# Fitting a minibinder to a bacterial peptidase

The surface this binder covers is a stretch of strands and loops on a bacterial peptidase M24 domain-containing protein. It offers aromatic and aliphatic side chains to pack against, along with backbone groups available for hydrogen bonding.

The target sequence: MPTDRSVSVGEPILFDWGVRLNGYCSDISRTLFLGEPDPFFKTVYQVVKDAQFLAIEAIKPGVSTQAVDGVARDYITEKGFGDYFGHGLGHGVGLAVHEKPHLSPHRPMTLEVGMVTTVEPGIYIPKRGGVRLENMVVVKPEGAAALNHYPL

The starting minibinder, 66 residues long: QTYRARYTEERDGNLLRQTLEFFDEDDNLVARASAEWRIEPGRVTLVDLTAEPAPDGIPLYPDLRN

Modelled complex:
């Protein structure tokens, strides 16, 4: 059902394009701005984008799910936003959303070829807005491969 | 200044298009973003994701047309 919501120039507009059909799920998130982004949130956007890139680059067979989460989390923390990244970096996708593997600070497991996971760092500033970028990847022998090709 | 974002979905066979449109206070379209999915047995594939200003509209960032 269509709905209208109010947005302002320069504020982050976080949009979840997920599809749920017959128990199968596909998730992506994008953050957009109308007009010139507010300078603070332009910085936040770049931090999230870079954190995502670094985490995806770290995904390969034999790497710990905790280590991959740590790549993004440590980067976001180094940039001063660690308190605002309050969820795991990603999760598996299949017949149910939130399946293993979990890219998170907890319950590490080893990534293996064929595993599918989201990579979705986010920074959320209370009462001001948030940024999240989410892609789905599959673990290949050479590293992470995108399941969806689209610009950021 | 305040804009309105309107979300719609259209399904045509195995294609699903999700569209987010932005309007100024005079109901002029200023920007549009859309995602297009192909829905097949056991598979949902993103086939297109775009965001661009309307003619005479305002820019979106980042620019997803490239």
């Amino acid at each position: 059902m269509p709905t209208d919501r109010s947005v302002s120039v320069g504020e982050p507009i976080l949009f979840d394009w997920g599809v749920r059909l017959n128990g199968y799920c596909s998730d992506i998130s994008r953050t957009l701005f109308l007009g010139e982004p507010d300078p603070f949130f332009k910085t936040v956007y770049q931090v999230v984008k870079d954190a995502q890139f670094l985490a995806i680059e770290a995904i390969k067979p034999g790497v710990s799910t905790q280590a991959v989460d740590g790549v993004a989390r440590d980067y976001i923390t180094e940039k001063g936003f660690g308190d605002y990244f309050g969820h795991g970096l990603g999760h598996g996708v299949g017949l149910a959303v939130h399946e293993k593997p979990h890219l998170s600070p907890h319950r590490p497991m080893t990534l293996e070829v064929g595993m599918v996971t989201t990579v979705e760092p986010g920074i959320y500033i209370p009462k001001r807005g948030g940024v999240r970028l989410e892609n789905m990847v599959v673990v290949k022998p050479e590293g992470a491969a995108a399941l969806n090709h689209y610009p950021l | 200044q305040t804009y309105r974002a309107r979300y719609t979905e259209e399904r045509d066979g195995n294609l699903l298009r999700q569209t987010l449109e932005f309007f100024d206070e005079d109901d002029n379209l200023v920007a549009r973003a859309s995602a297009e999915w192909r829905i097949e047995p056991g598979r949902v594939t993103l086939v297109d994701l775009t965001a661009e200003p309307a003619p005479d509209g305002i820019p979106l960032y980042p620019d997803l047309r490239n």

Nothing here has been tested at the bench, so all structures and effects on binding are computed. In each round, a script makes one or more replacements in the template, the best design so far, and the variant is compared with that template.

## 1. p.Arg4Lys + p.Leu46Glu

Is p.Arg4Lys + p.Leu46Glu predicted to strengthen or weaken binding? Neither: predicted binding stays about the same, and the starting design remains the template.

In the binder's first strand, Lys4 rests against target Asp4, which arginine only grazed. In the fourth, Glu46 gives up leucine's packing on target Tyr150, while binder Trp37 picks up that ring. These shifts may offset one another, or each may matter little.

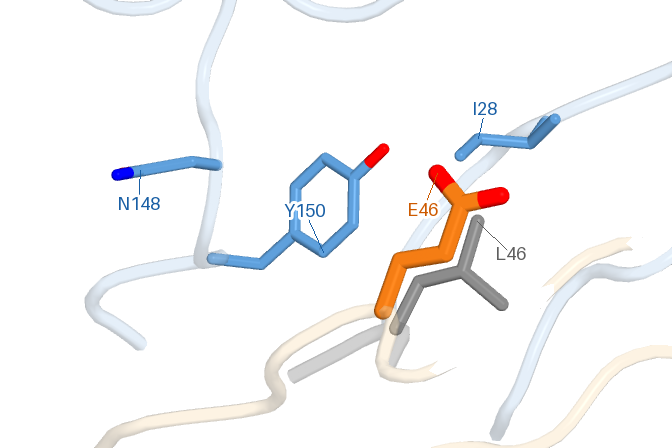
The p.Leu46Glu site, with the old side chain gray, the new one orange, and target Ile28, Asn148 and Tyr150 blue. The close-ups each come from a single predicted structure, whose polar contacts are dashed; the text goes by what most predictions agree on, which may be fewer bonds.

## 2. p.Ile39Leu

Would you expect p.Ile39Leu to loosen the binder's hold? No, the predicted hold tightens, and this variant becomes the template.

This third-strand residue switches partners, from target Leu21 to Tyr24. Leucine branches farther from the backbone than isoleucine, which may suit the aromatic ring. Elsewhere, binder Gln18 gains a hydrogen bond to the backbone of target Trp17, while binder Val44 leaves target Val19.

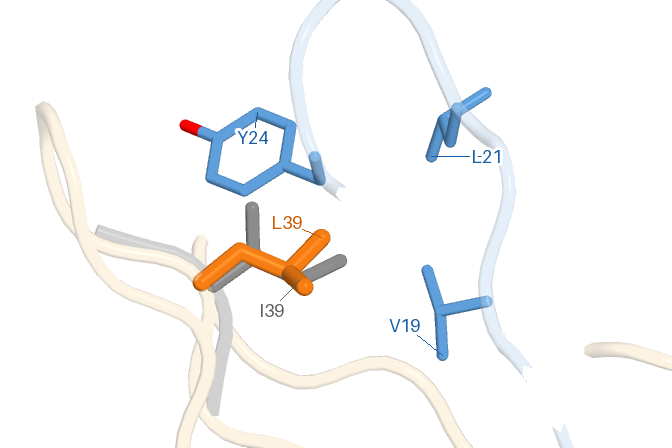
The p.Ile39Leu site with target Val19, Leu21 and Tyr24.

## 3. p.Glu40Ile

What is the call on p.Glu40Ile: keep, cut or indifferent? Indifferent; predicted binding is flat, so the template stays.

The binder's third-strand Glu40 only brushes target Tyr24. With isoleucine, a backbone hydrogen bond to that residue appears, but brings no evident benefit.

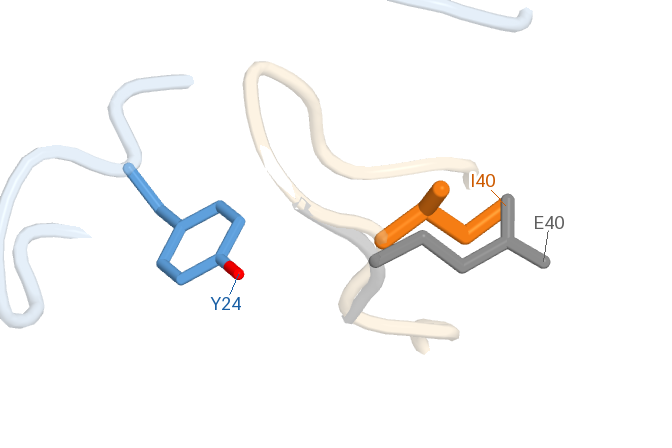
The p.Glu40Ile site beside target Tyr24.

## 4. p.Leu46Met

Is binding diminished by p.Leu46Met? No, it is predicted to hold level, and the template keeps leucine.

The longer, flexible methionine retains target Tyr150 and also reaches target Ile28. Together with the glutamate in round 1, this suggests that side-chain packing here counts for little.

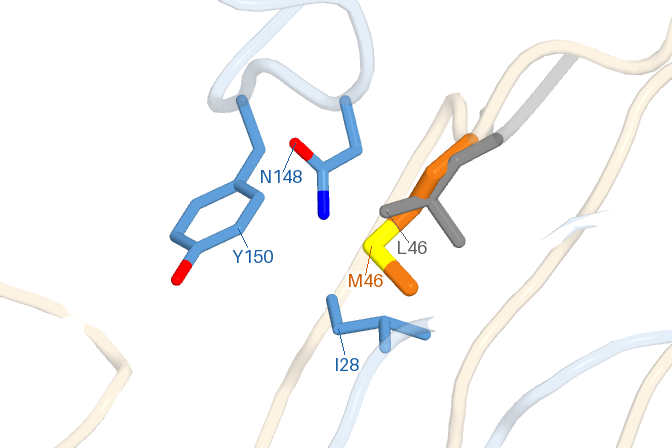
The p.Leu46Met site with target Ile28, Asn148 and Tyr150.

## 5. p.Arg4His

Would p.Arg4His bind any differently from the template? Essentially no differently, by prediction, and it is set aside.

Arginine skims target Asp4 and Arg5, while histidine skims target Arg5, Ser6 and Val7. One marginal set of contacts replaces another.

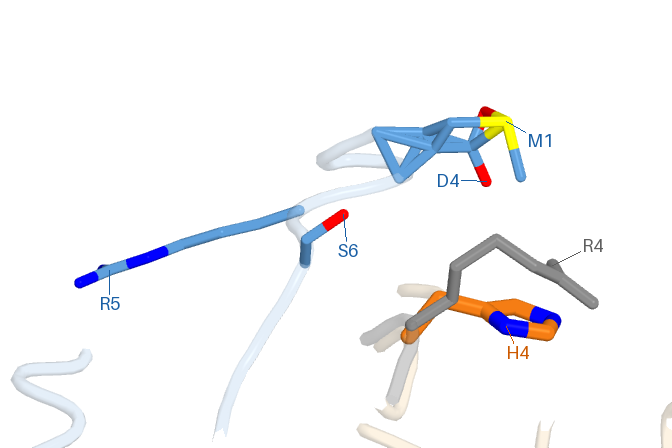
The p.Arg4His site with target Met1, Asp4, Arg5 and Ser6.

## 6. p.Glu40Leu

Does p.Glu40Leu strengthen or weaken predicted binding? Neither, so glutamate stays.

Leucine makes the same glancing contact with target Tyr24 as glutamate. A hydrophobic side chain helps mainly when it buries surface, and this position seems to offer little to bury.

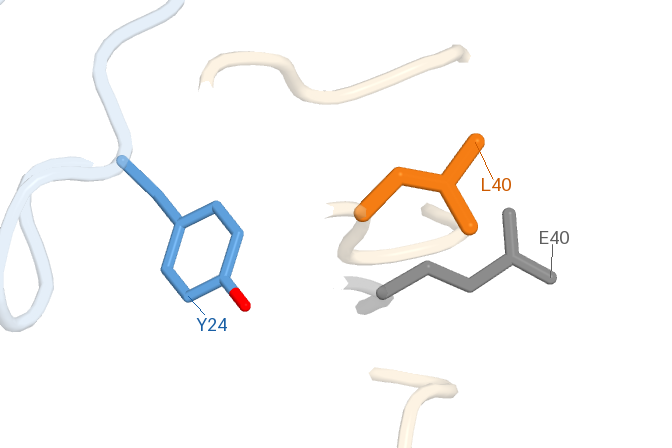
The p.Glu40Leu site beside target Tyr24.

## 7. p.Gln18Val

Would you expect p.Gln18Val to loosen the hold? Yes, the modelled hold loosens, and the replacement is dropped.

In the binder's second strand, valine still meets target Trp17 but cannot make glutamine's hydrogen bond to its backbone. Binder Trp37 also shifts from target Val19 and Ser26 toward Trp17. The lost bond need not be the cause: a short, branched side chain may fill this space poorly and unsettle its neighbours.

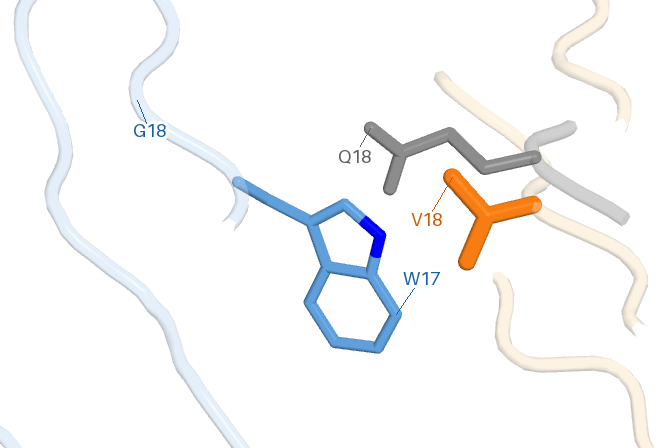
The p.Gln18Val site with target Trp17 and Gly18.

## 8. p.Ile58Arg

Keep, cut or indifferent for p.Ile58Arg? Cut; predicted binding is far worse.

Ile58, in the binder's closing loop, lies against target Leu34. Arginine keeps that contact and adds target Val9, but both partners are hydrophobic. The likely cost is placing a charge where neither can compensate for lost water.

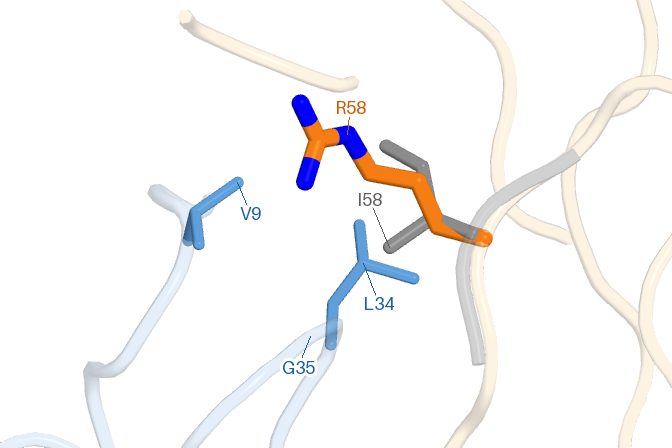
The p.Ile58Arg site with target Val9, Leu34 and Gly35.

## 9. p.Ala31Val

Is binding diminished in the p.Ala31Val variant? Yes, predicted binding falls, and alanine stays.

Both side chains scarcely reach target Leu34 from the third strand, so local contacts do not explain it. The binder's first strand does shift: Tyr3 moves its backbone pairing from target Val7 to Arg5, and binder Ala5 loses its own. The added bulk may act indirectly through the binder's fold.

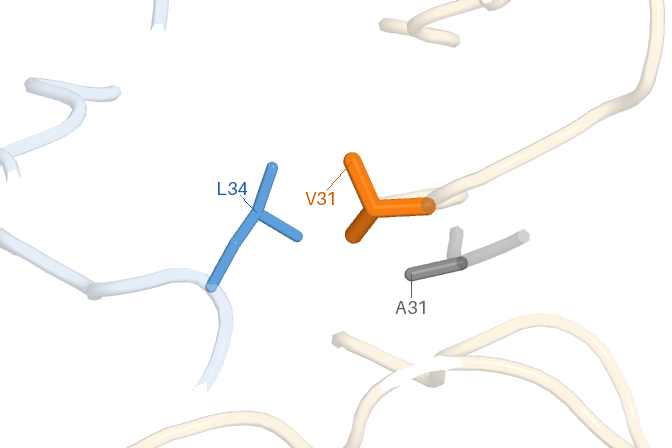
The p.Ala31Val site near target Leu34.

## 10. p.Gln18Phe + p.Pro59Ser

Would p.Gln18Phe + p.Pro59Ser change how the binder binds? Hardly at all in the prediction, and neither replacement is kept.

Phe18 loses the hydrogen bond but covers target Trp17 and Val19. In the loop, Ser59 preserves proline's backbone bond to target Gly35. The large ring may compensate in a way valine could not, though the paired change leaves that uncertain.

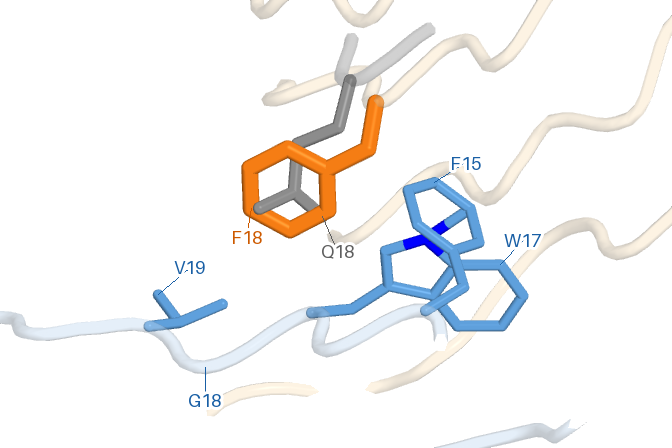
The p.Gln18Phe site with target Phe15, Trp17, Gly18 and Val19.

## 11. p.Pro59Asn

Is p.Pro59Asn predicted to strengthen or weaken binding? Neither, and the template stands.

Asparagine, like proline and serine, bonds to target Gly35 through its backbone. That probably explains why such different side chains are tolerated.

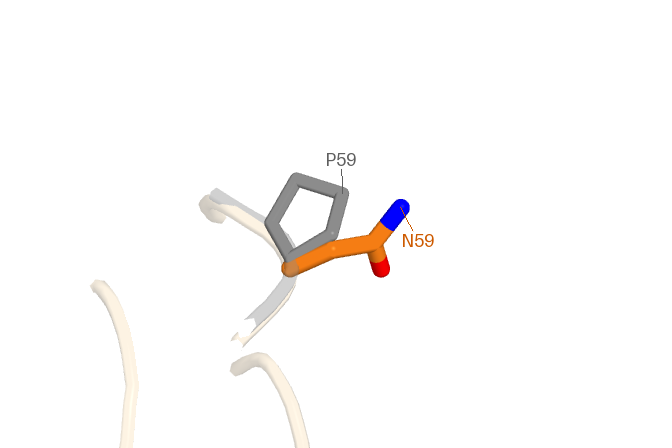
The p.Pro59Asn site, with no target residue close enough to draw.

## 12. p.Leu16Ile

Should p.Leu16Ile loosen the binder's grip? No, the computed grip is about the same, and leucine remains.

Either isomer in this second-strand position packs against target Val19. Binder Gln18 moves its hydrogen bond from the backbone of target Trp17 to that of Gly18, apparently an even trade.

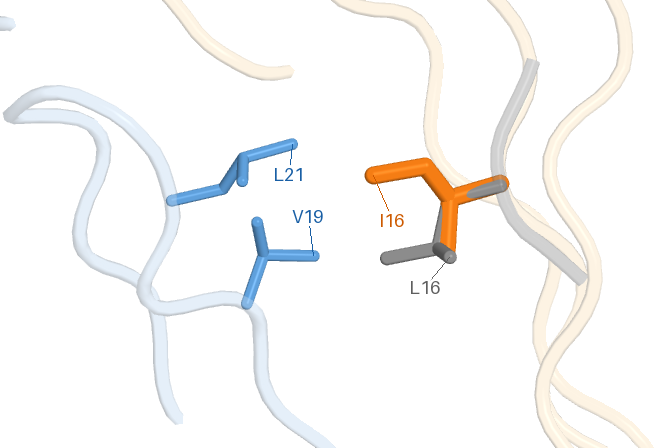
The p.Leu16Ile site with target Val19 and Leu21.

## 13. p.Tyr61Phe

How would you call p.Tyr61Phe: keep, cut or indifferent? Indifferent; modelled binding is level, so tyrosine stays.

This loop residue keeps its backbone bond to target Phe33 and its contact with Pro37, while its other packing moves from target Phe33 to Gly35. The hydroxyl appears dispensable.

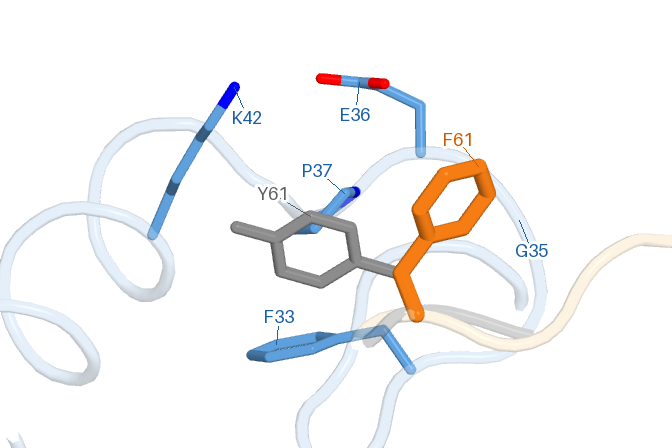
The p.Tyr61Phe site with target Phe33, Gly35, Glu36, Pro37 and Lys42.

## 14. p.Pro62Met

Does p.Pro62Met diminish binding? No, predicted binding is enhanced, and this is the new template.

Proline sits against Tyr45 on a target helix. Methionine instead reaches target Trp17, Arg30 and Leu32, where a long, pliable side chain can fit among nonpolar surfaces. Binder Leu60 also gains target Leu32, and binder Asp63 and Arg65 form backbone hydrogen bonds to target Arg30, which loses its contact with binder Leu49. Removing proline's rigid ring plausibly lets the whole loop settle.

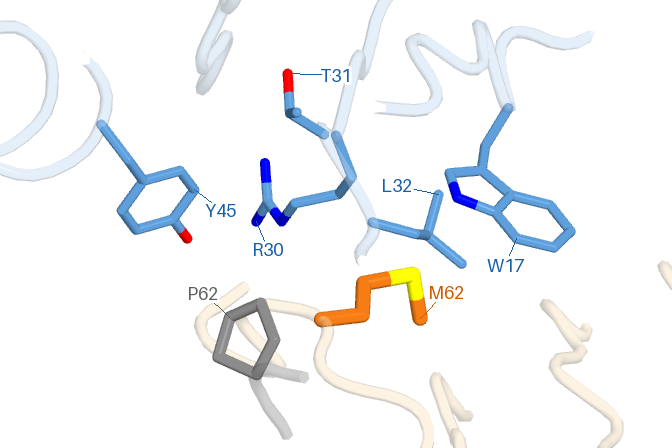
The p.Pro62Met site with target Trp17, Arg30, Thr31, Leu32 and Tyr45.

## 15. p.Phe22Arg

Would p.Phe22Arg bind any differently from the template? Yes, it is predicted to bind far more weakly, and is discarded.

From the second strand, Phe22 nestles among target Val7, Ile13 and Leu34. The variant cannot be placed reliably on the target, so its contacts are unknown. A charged group is probably a poor substitute for a ring in this oily cluster.

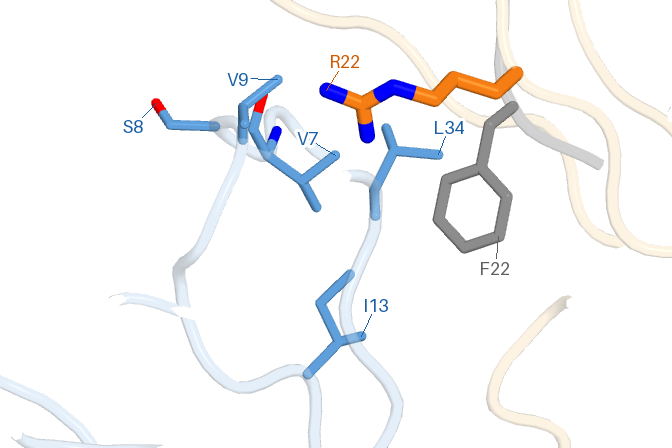
The p.Phe22Arg variant laid onto the earlier design's pose, with target Val7, Ser8, Val9, Ile13 and Leu34.

## 16. p.Ala33Leu

Is p.Ala33Leu expected to strengthen or weaken binding? It is predicted to weaken it greatly, so alanine stays.

Both third-strand residues touch target Trp17, but leucine comes with losses elsewhere. Binder Val44 loses its backbone bond to target Tyr150, and binder Arg43 and Leu60 leave target His149 and Leu32, respectively. Binder Leu46 does gain target Tyr150. Alanine's small size may allow a close approach that leucine obstructs.

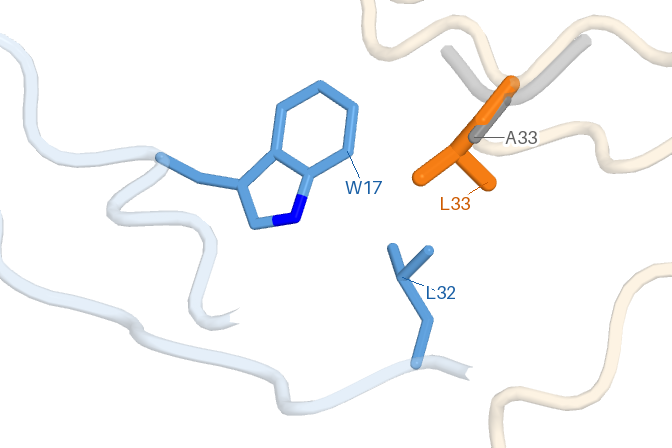
The p.Ala33Leu site with target Trp17 and Leu32.

## 17. p.Glu21Arg + p.Val44Ile

Would you expect p.Glu21Arg + p.Val44Ile to loosen the hold? No, the predicted hold tightens, and both replacements enter the template.

In the fourth strand, Ile44 keeps valine's contact with target Tyr24 and backbone bond to Tyr150. One carbon larger, it adds packing against target Val19 and Tyr150. Binder position 21, in the second strand, has no lasting target contact either way. Isoleucine looks the likelier contributor, but neither replacement is tested alone.

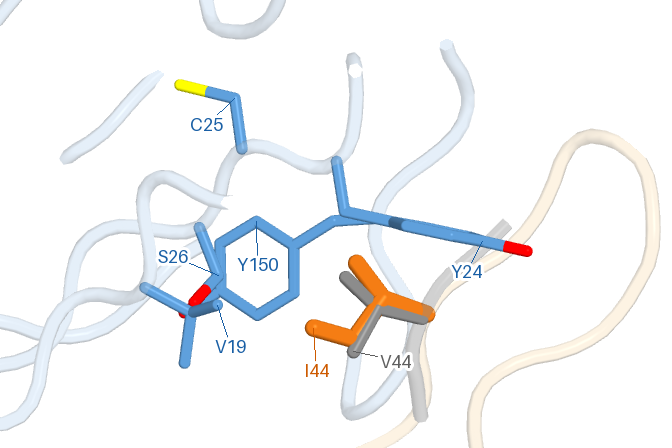
The p.Val44Ile site with target Val19, Tyr24, Cys25, Ser26 and Tyr150.

## 18. p.Tyr7Phe

Keep, cut or indifferent on p.Tyr7Phe? Indifferent; computed binding is flat, and the template is unchanged.

This first-strand ring loses target Met1 but stays against target Phe15, suggesting that neither the hydroxyl nor the Met1 contact adds much.

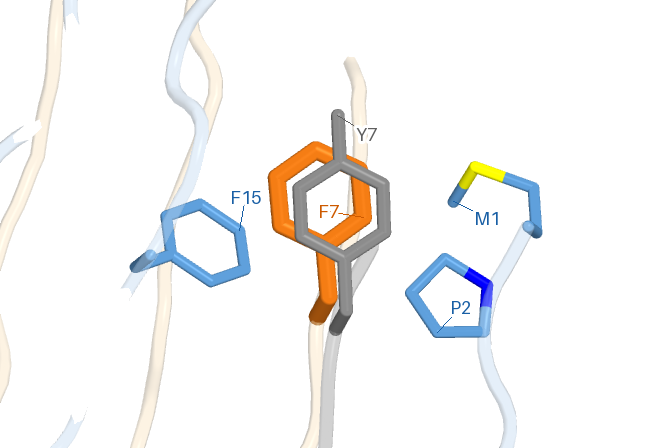
The p.Tyr7Phe site with target Met1, Pro2 and Phe15.

## 19. p.Arg4Glu

Is binding diminished with p.Arg4Glu? No, predicted binding is about the same, and arginine is retained.

In this template, binder Arg4 forms a salt bridge with target Asp4. Glutamate puts a like charge beside that aspartate, and binder Arg6 loses its bridge too. The contacts would suggest a penalty; perhaps water screens these charges.

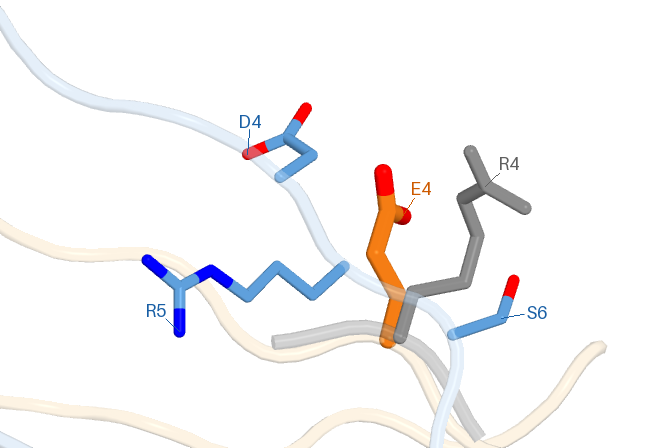
The p.Arg4Glu site with target Asp4, Arg5 and Ser6.

## The resulting design

The best design comes from round 17 and carries p.Glu21Arg + p.Ile39Leu + p.Val44Ile + p.Pro62Met. It is predicted to bind far better than the start, with a confidently modelled interface.

Its sequence: QTYRARYTEERDGNLLRQTLRFFDEDDNLVARASAEWRLEPGRITLVDLTAEPAPDGIPLYMDLRN

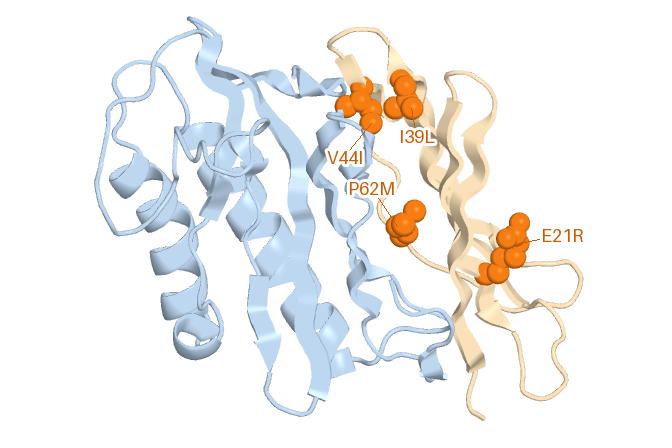
The final complex, with the target pale blue, the binder pale orange, and side chains that differ from the start as orange spheres.

## What this target wants from a binder

The predictions favor hydrophobic packing framed by backbone hydrogen bonds. Binder Tyr3 and Ala5 pair with target Val7 and Arg5, binder residues 42, 44 and 46 with the target's C-terminal stretch, and binder residues 59 and 61 with target Gly35 and Phe33.

Within that frame, they favor nonpolar Phe22 and Ile58 against target Leu34, leucine at binder position 39 against target Tyr24, and a flexible methionine at 62 reaching target Trp17, Arg30 and Leu32. Isoleucine at binder position 44 probably helps too. Position 18 appears to need either glutamine's reach and hydrogen bond or a broad ring. Binder Trp37 packs widely, though it is never varied.

The predictions argue against arginine at binder positions 22 and 58, extra bulk at Ala31 and Ala33, and valine at 18. The replacements tried at 4, 7, 16, 40, 46, 59 and 61 change little, even when a salt bridge is lost. Predicted binding here seems to depend most on nonpolar side chains of fitting size and shape.